User: An aspartate sits in a loop just past an acidic helix end on the bacterial putative HTH-type transcriptional regulator YybR. How does this nanobody engage it and the surface around it?

Target: MNLPTDQCDRNDVYAAMCPCRDMLDLLANKWSALAIGALEDGPLRNGELRRHLEGITPKVLSQTLKRLEDHDLLTRTVYPEVPARVEYELTDLGRSAAIPLAQLRDWVEDNVTAPA

Starting nanobody: QVQLVESGGGSVQAGGSLRLSCAASGSDFIIREMGWYRQAPGKQRELVAAIFSLGILLYADFVKGRFTISRDNAKNTVYLQMNSLKPEDTAVYYCKAAVKNLENLDSTYEYWGQGTQVTVSS

The predicted pose of the binder on its target:
């Protein structure tokens, strides 16, 4: 009966070797943060994500989605239709990360567009 | 195809403890997530705890500190140790597994157990 050890000594974002820095790096990326935000209201297809994320290239979107999936923040589901329907959806972990990211988005919207 | 077998539910008095188990069986799969959800009558199913393939643990705010999720990778089994139980913890507890098929790693599939009743009396 084994849980992977919670590595409390490695959960220091200021330590260069901390695995949590990979997660921080991912979440600090503009396209990752926007993709998580776009998925807050339910699953989306690639084209719907591209339309939400104005200015993203197909290559960068694919890379972003793959990295988010590899970090357990979203899942990719292939429905066996003709042609196949592929959807992306936040996991519960992704939804938990979406909360602080929404607060960052709100701060940016409130502060960047308000010259005194 | 993955099958989930839950055990360990039952009735206890407030302040008591229970340990839930959920074993995933089948062939040719990789587990990305296992966890526990609960549903009380007339309420929506809600997350209790989950463990992800990278070892990240997620707990709902209301159970943090009282419940502990763990897993045994060799047995594809997840456990929920439930301490300091309260009457409001009374619900059907469902095991969930999110898996990828080894033959095709392009898609994730979700499987749910049948649920096990937990009843906490005051």
């Amino acid at each position: 009966m084994n849980l992977p050890t919670d590595q409390c000594d490695r959960n220091d974002v200021y330590a260069a070797m901390c695995p949590c820095r990979d997660m921080l790096d991912l979440l600090a990326n503009k396209w990752s943060a926007l993709a998580i935000g776009a998925l807050e209201d339910g699953p989306l297809r690639n084209g719907e994500l591209r339309r939400h994320l104005e200015g993203i290239t197909p290559k960068v979107l694919s890379q972003t989605l793959k990295r988010l999936e590899d970090h357990d923040l979203l899942t990719r589901t292939v429905y066996p239709e003709v042609p196949a329907r592929v959807e992306y959806e936040l996991t519960d972990l992704g939804r938990s990360a979406a909360i602080p990211l929404a607060q960052l988005r709100d701060w940016v919207e409130d502060n960047v567009t308000a010259p005194a | 195809q993955v099958q989930l077998v839950e055990s360990g539910g039952g009735s206890v008095q407030a302040g008591g403890s229970l340990r839930l188990s959920c074993a995933a069986s089948g062939s040719d799969f990789i587990i990305r997530e296992m966890g526990w959800y609960r549903q009380a009558p007339g309420k929506q199913r809600e997350l209790v705890a989950a463990i992800f393939s990278l070892g990240i643990l997620l707990y709902a705010d209301f159970v943090k500190g009282r419940f502990t999720i763990s897993r045994d990778n060799a047995k594809n089994t997840v456990y929920l140790q439930m301490n300091s139980l309260k009457p409001e913890d009374t619900a059907v507890y469902y095991c969930k597994a999110a898996v990828k098929n080894l033959e095709n790693l392009d898609s994730t599939y979700e499987y749910w157990g049948q649920g096990t009743q937990v009843t906490v009396s005051s």

Expert: Every structure and outcome here is computed, not measured. Numbering is sequential along each chain, with no antibody scheme.

That aspartate, target Asp72, forms a salt bridge with binder Arg32 in CDR1 and hydrogen bonds with Ser53 in CDR2. CDR2 also lays Phe52, Leu54, Ile56 and Leu58 across target His71, Asp72, Asp92 and Leu93, while framework Tyr37 hydrogen bonds to Asp92. In CDR3, Lys100 pairs with target Glu69, and Asp106 through Thr108 follow the target strand from Thr75 to Val78. Each step mutates the template, meaning the best design so far.

User: Are Arg32 to His, Phe52 to Leu and Asp106 to Gly together expected to increase affinity?

Expert: No; a large decrease is expected. The variant has no reliable placement on the target. Shortening Arg32 and Phe52 plausibly loosens their hold on target Asp72, but no single mutation can be blamed.

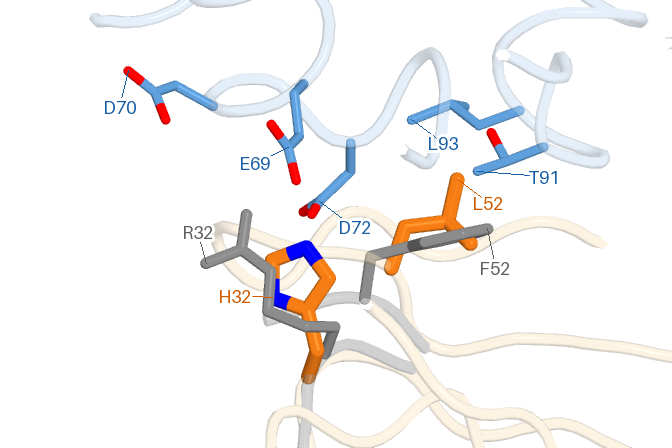
Phe52 to Leu and Arg32 to His, old side chains gray and new ones orange, with target Glu69, Asp70, Asp72, Thr91 and Leu93 in blue. The close-ups each come from a single predicted structure, whose polar contacts are dashed; a bond that most other predictions lack is treated as absent in the text.

User: What does Asp106 to Glu do to binding?

Expert: Nothing notable; predicted binding holds steady. Glutamate keeps the backbone hydrogen bond to target Arg76 and adds a salt bridge with it, perhaps too exposed to water to matter. The template keeps Asp106.

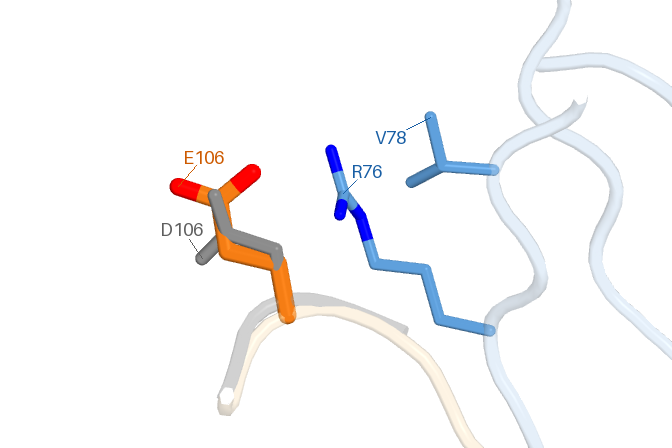
Asp106 to Glu, with target Arg76 and Val78.

User: Phe52 to Tyr, Leu58 to Met and Ser107 to Trp would impair recognition. True?

Expert: True, it is predicted to suffer badly. The original residues touch target Asp72, Leu93, Asp92 and Val78, whereas the variant finds no convincing fit. The mutations' effects cannot be separated here.

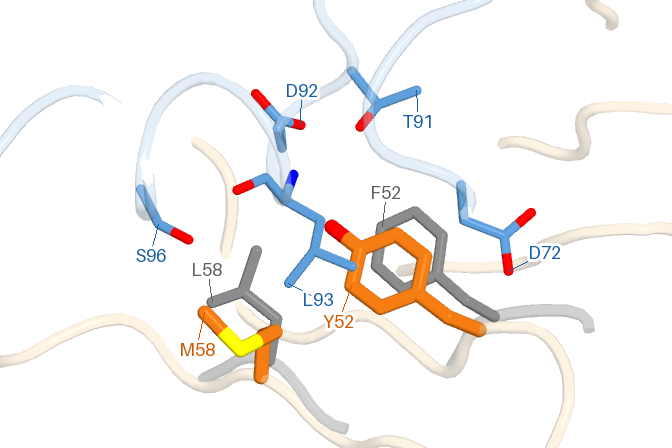
Phe52 to Tyr and Leu58 to Met, with target Asp72, Asp92, Leu93 and Ser96.

User: How would binding shift with Arg32 to Lys, Leu54 to Thr and Lys100 to Tyr?

Expert: It is predicted to weaken greatly. Tyrosine cannot replace Lys100's salt bridge to target Glu69, and lysine offers fewer hydrogen bonds than arginine. Either could matter, but the new arrangement is uncertain.

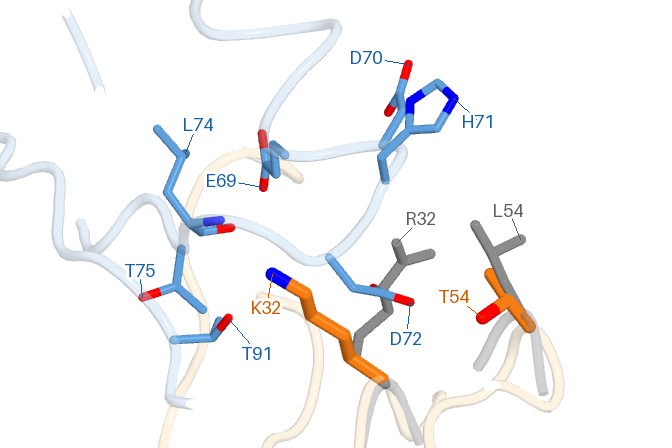
Arg32 to Lys and Leu54 to Thr, with target Glu69, Asp70, His71 and Asp72.

User: Are Leu54 to Lys, Asn101 to Tyr and Ser107 to Thr expected to raise affinity?

Expert: Yes, an increase is expected, and all three enter the template. Position 54 trades packing on target His71 for a glancing approach to Asp70 and Asp72, where positive charge may help. Thr107 keeps serine's contacts with target Val78 and, one methyl group larger, also rests against Thr77. Position 101 in CDR3 makes no lasting contact before or after. The credit belongs to the set.

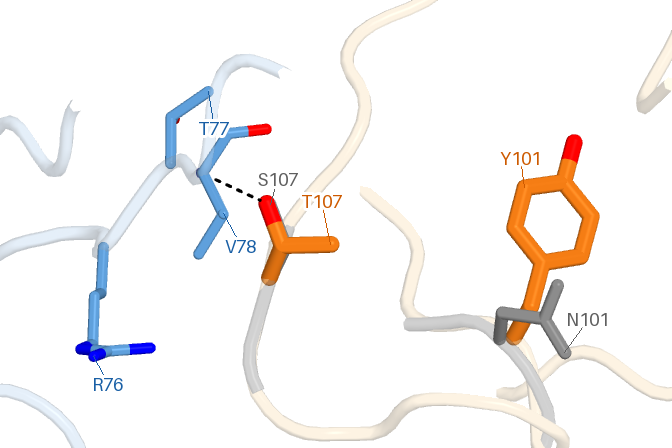
Ser107 to Thr and Asn101 to Tyr, with target Arg76, Thr77 and Val78.

User: What does Leu58 to Gln do to this template?

Expert: It sharply weakens modelled binding. Leucine lies against target Asp92 and Ser96, and with glutamine no dependable complex emerges. A polar amide may be a poor substitute for that packing.

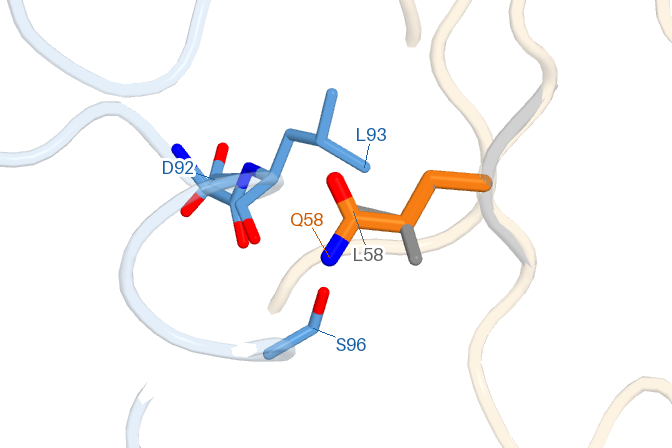
Leu58 to Gln, with target Asp92, Leu93 and Ser96.

User: Leu58 to Trp would impair recognition. True?

Expert: True, impairment is predicted. The nanobody docks differently, with tryptophan against target Pro80 instead of Asp92 and Ser96. The ring may be too large for leucine's place.

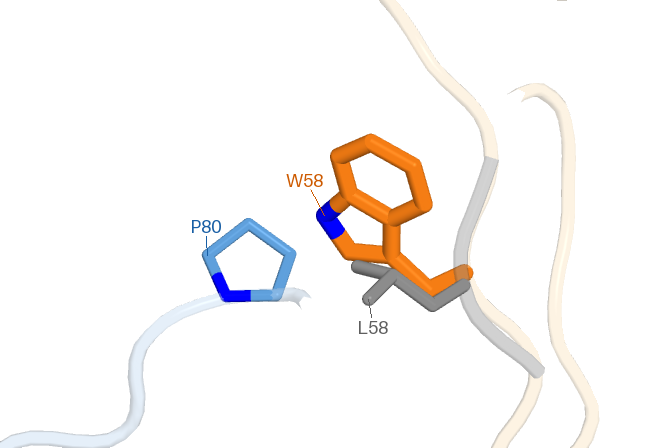
Leu58 to Trp, with target Pro80.

User: How would binding shift if the binder took on Thr108 to Leu?

Expert: A steep drop is predicted. Threonine sits against target Thr75 and pairs backbone to backbone with Arg76; leucine's contacts are uncertain. Threonine branches at its beta carbon, which favors an extended backbone and may support that pairing.

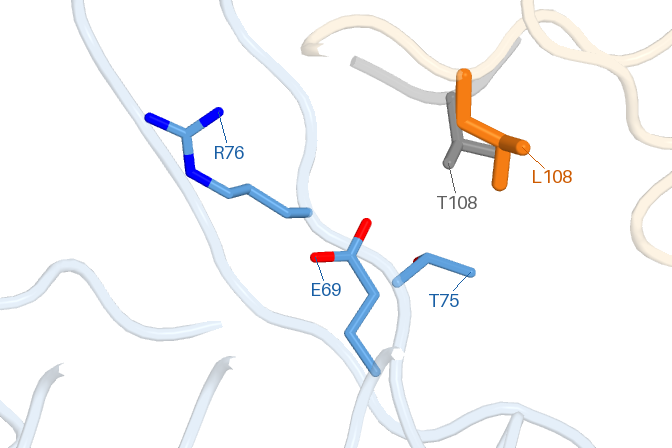
Thr108 to Leu, with target Glu69, Thr75 and Arg76.

User: Is Leu58 to Glu expected to increase affinity?

Expert: No; a large decrease is expected, with no clear binding mode. Glutamate would put negative charge where leucine touches target Asp92, so repulsion may compound the lost packing.

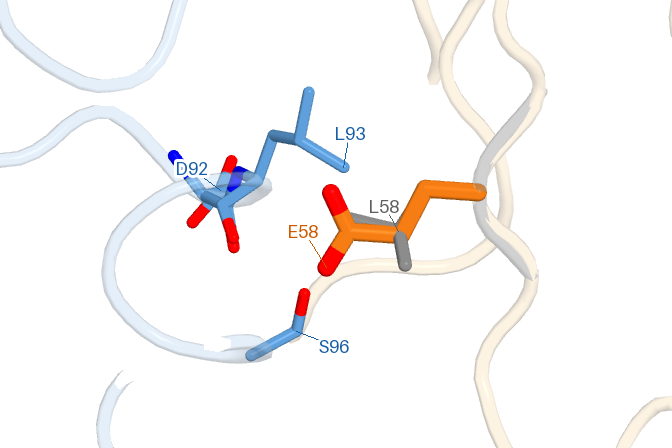
Leu58 to Glu, with target Asp92, Leu93 and Ser96.

User: What does Thr108 to Asn do?

Expert: It greatly weakens predicted binding and leaves the placement unresolved. Polarity alone seems insufficient beside target Thr75 and Arg76. Like leucine, asparagine lacks both the beta branch and the hydroxyl.

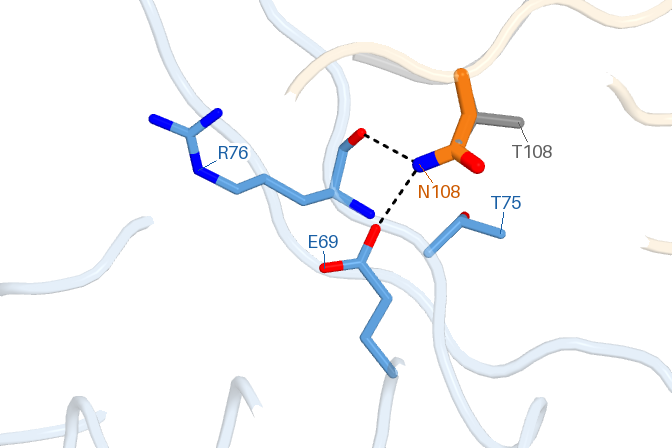
Thr108 to Asn, with target Glu69, Thr75 and Arg76.

User: Leu58 to Asn, Lys100 to Pro and Thr108 to Ser would impair recognition. True?

Expert: True, severe impairment is predicted. The mutations remove the leucine on target Asp92, the charge facing Glu69 and a methyl group near Thr75. No trustworthy structure results, and their shares are unknown.

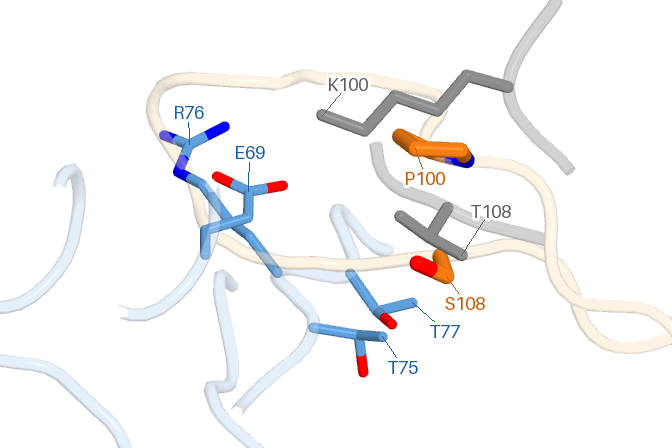
Thr108 to Ser and Lys100 to Pro, with target Glu69, Thr75, Arg76 and Thr77.

User: How would binding shift with Thr107 to Glu?

Expert: It is expected to weaken greatly. Threonine nestles against target Thr77 and Val78 and hydrogen bonds to the Val78 backbone. Glutamate gives no settled fit, perhaps because a long, charged chain suits this close approach poorly.

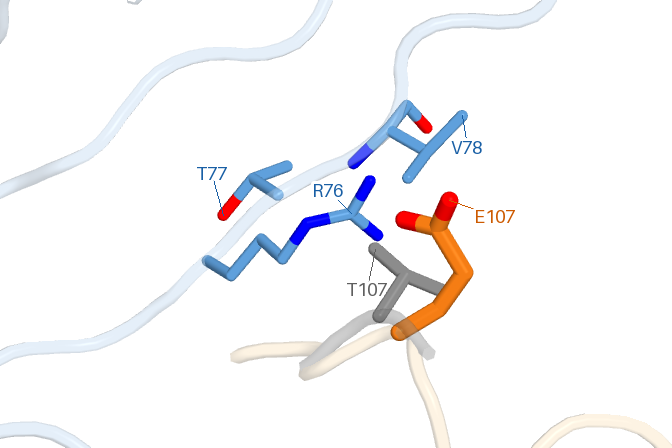
Thr107 to Glu, with target Arg76, Thr77 and Val78.

User: Is Ser53 to Arg expected to increase affinity?

Expert: No; a large decrease is expected. Serine hydrogen bonds to target Asp72, while arginine's contacts cannot be assigned with confidence. Its charge complements the patch, but there may be room only for something small.

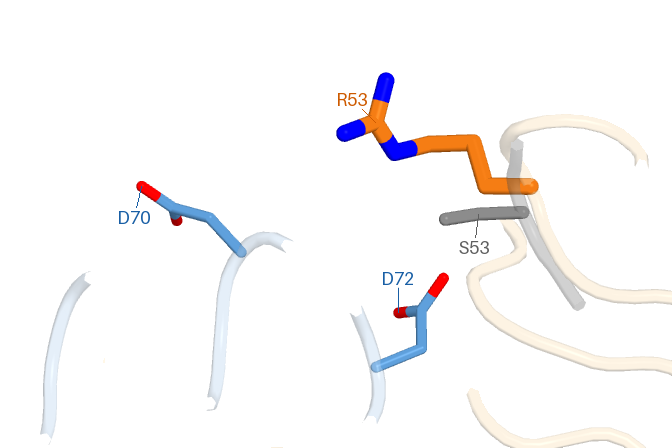
Ser53 to Arg, with target Asp70 and Asp72.

User: What does Gly55 to Leu do?

Expert: It makes computed binding much weaker, with no reliable docking. Gly55 has no stable target contact, so contacts do not explain this. CDR2 may need a backbone turn that glycine makes easily.

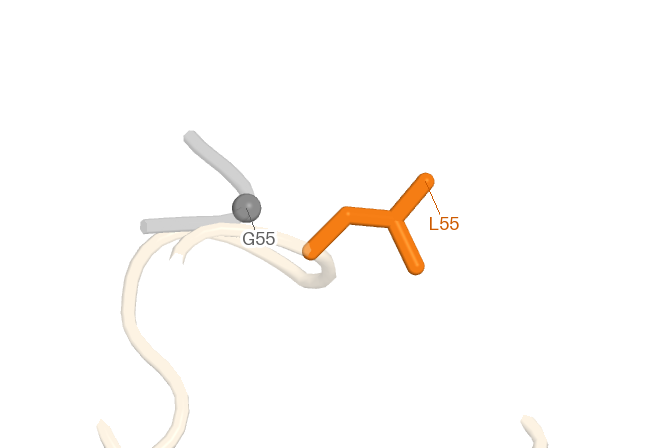
Gly55 to Leu, with no target residue near enough to draw.

User: Arg32 to Trp, Phe52 to Trp and Ile56 to Pro would impair recognition. True?

Expert: True, the predicted loss is large, and the new contacts are undetermined. The template's salt bridge to target Asp72 becomes impossible, while a larger ring and a rigid proline may disturb the packing on target Leu93.

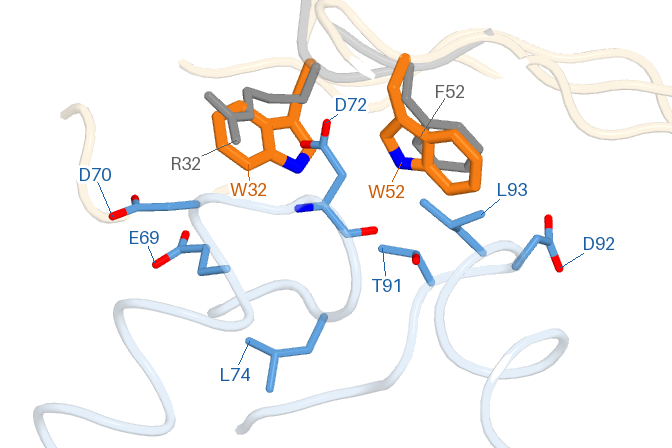
Arg32 to Trp and Phe52 to Trp, with target Glu69, Asp72, Asp92 and Leu93.

User: How would binding shift with Phe52 to Tyr alone?

Expert: It is predicted to strengthen, and Tyr52 joins the template. The ring still covers target Asp72 and Leu93, and a hydrogen bond to the Leu93 backbone appears, presumably through the new hydroxyl. Binder Leu58 also gains contact with Leu93. The earlier loss with Tyr52 therefore probably reflects its companion mutations or the older template.

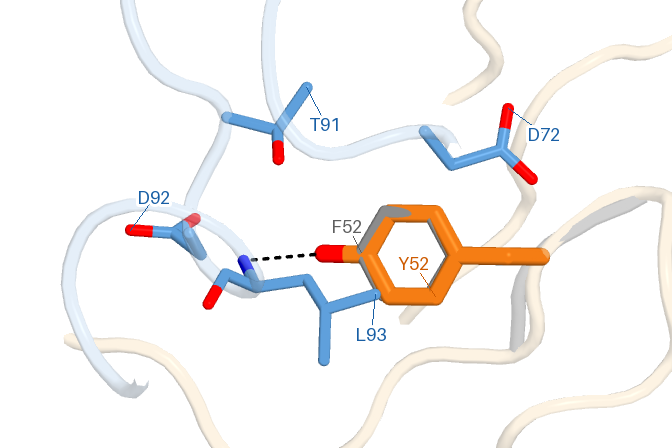
Phe52 to Tyr, with target Asp72, Thr91, Asp92 and Leu93.

User: Is Arg32 to Phe expected to increase affinity?

Expert: No; a large decrease is expected, without a credible complex. Phenylalanine can supply neither the salt bridge to target Asp72 nor the hydrogen bond to the Glu69 backbone. This single mutation suggests that arginine itself matters.

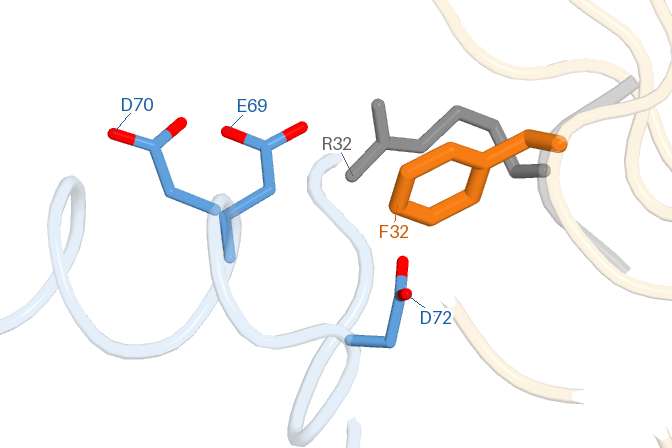
Arg32 to Phe, with target Glu69, Asp70 and Asp72.

User: What does Thr107 to Glu do now that Tyr52 is present?

Expert: It again weakens predicted binding severely. Threonine's packing and hydrogen bond at target Val78 give way to an uncertain arrangement, so the gain in CDR2 apparently cannot compensate.

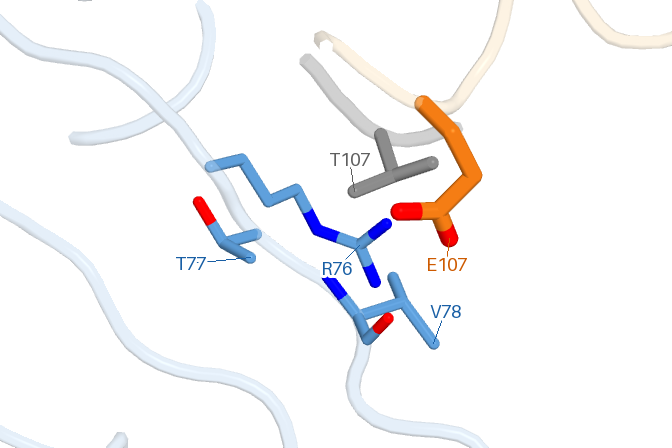
Thr107 to Glu, with target Arg76, Thr77 and Val78.

User: Ala98 to Leu would impair recognition. True?

Expert: Not true; recognition is predicted to improve, and the template takes Leu98. Alanine at this CDR3 position has no consistent contact, while leucine just brushes target Thr75 and Thr91. Binder Leu58 meanwhile loses its contact with target Leu93. Leu98 may fill a gap or steady the loop, though such light contacts explain little.

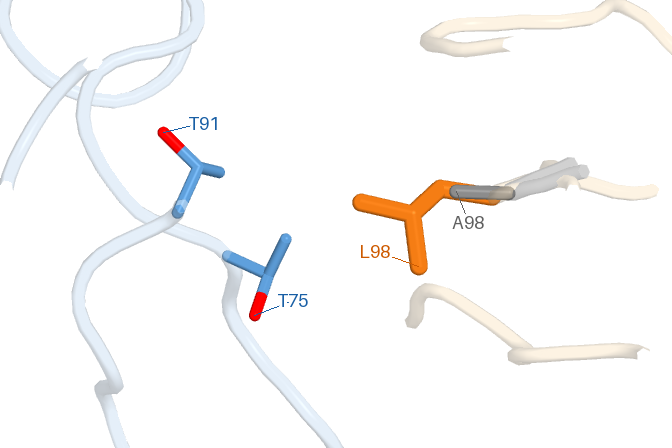
Ala98 to Leu, with target Thr75 and Thr91.

User: Which design is best overall?

Expert: The one carrying Tyr52, Lys54, Leu98, Tyr101 and Thr107. It is predicted to bind far better than the start, with moderate confidence in its interface.

Final nanobody: QVQLVESGGGSVQAGGSLRLSCAASGSDFIIREMGWYRQAPGKQRELVAAIYSKGILLYADFVKGRFTISRDNAKNTVYLQMNSLKPEDTAVYYCKALVKYLENLDTTYEYWGQGTQVTVSS

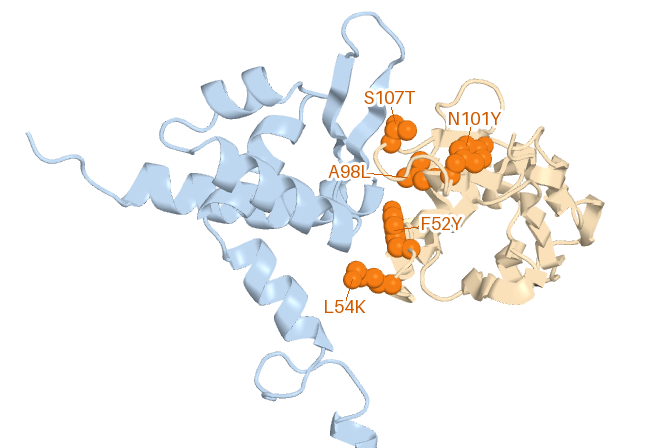
The final complex, target pale blue and binder pale orange, with side chains that differ from the start as orange spheres.

User: What does this target want from a binder?

Expert: At target Glu69 through Asp72, the predictions favor positive charge from binder Arg32 and Lys100, with a small hydrogen bonding partner in Ser53. At target Asp92 and Leu93, they favor the rings and hydroxyls of binder Tyr37 and Tyr52 beside the aliphatic Ile56 and Leu58. Along the target strand, they favor the binder's compact, beta-branched Thr107 and Thr108, with Leu98 nearby. Support for Tyr37, Ile56 and Lys100 comes mainly from contacts, and Lys54, Tyr101 and Thr107 show their gain only as a group.

The predictions argue against replacing Arg32 or Gly55, putting a large side chain at 53, making 58 polar, acidic or bulky, and exchanging either threonine for something longer.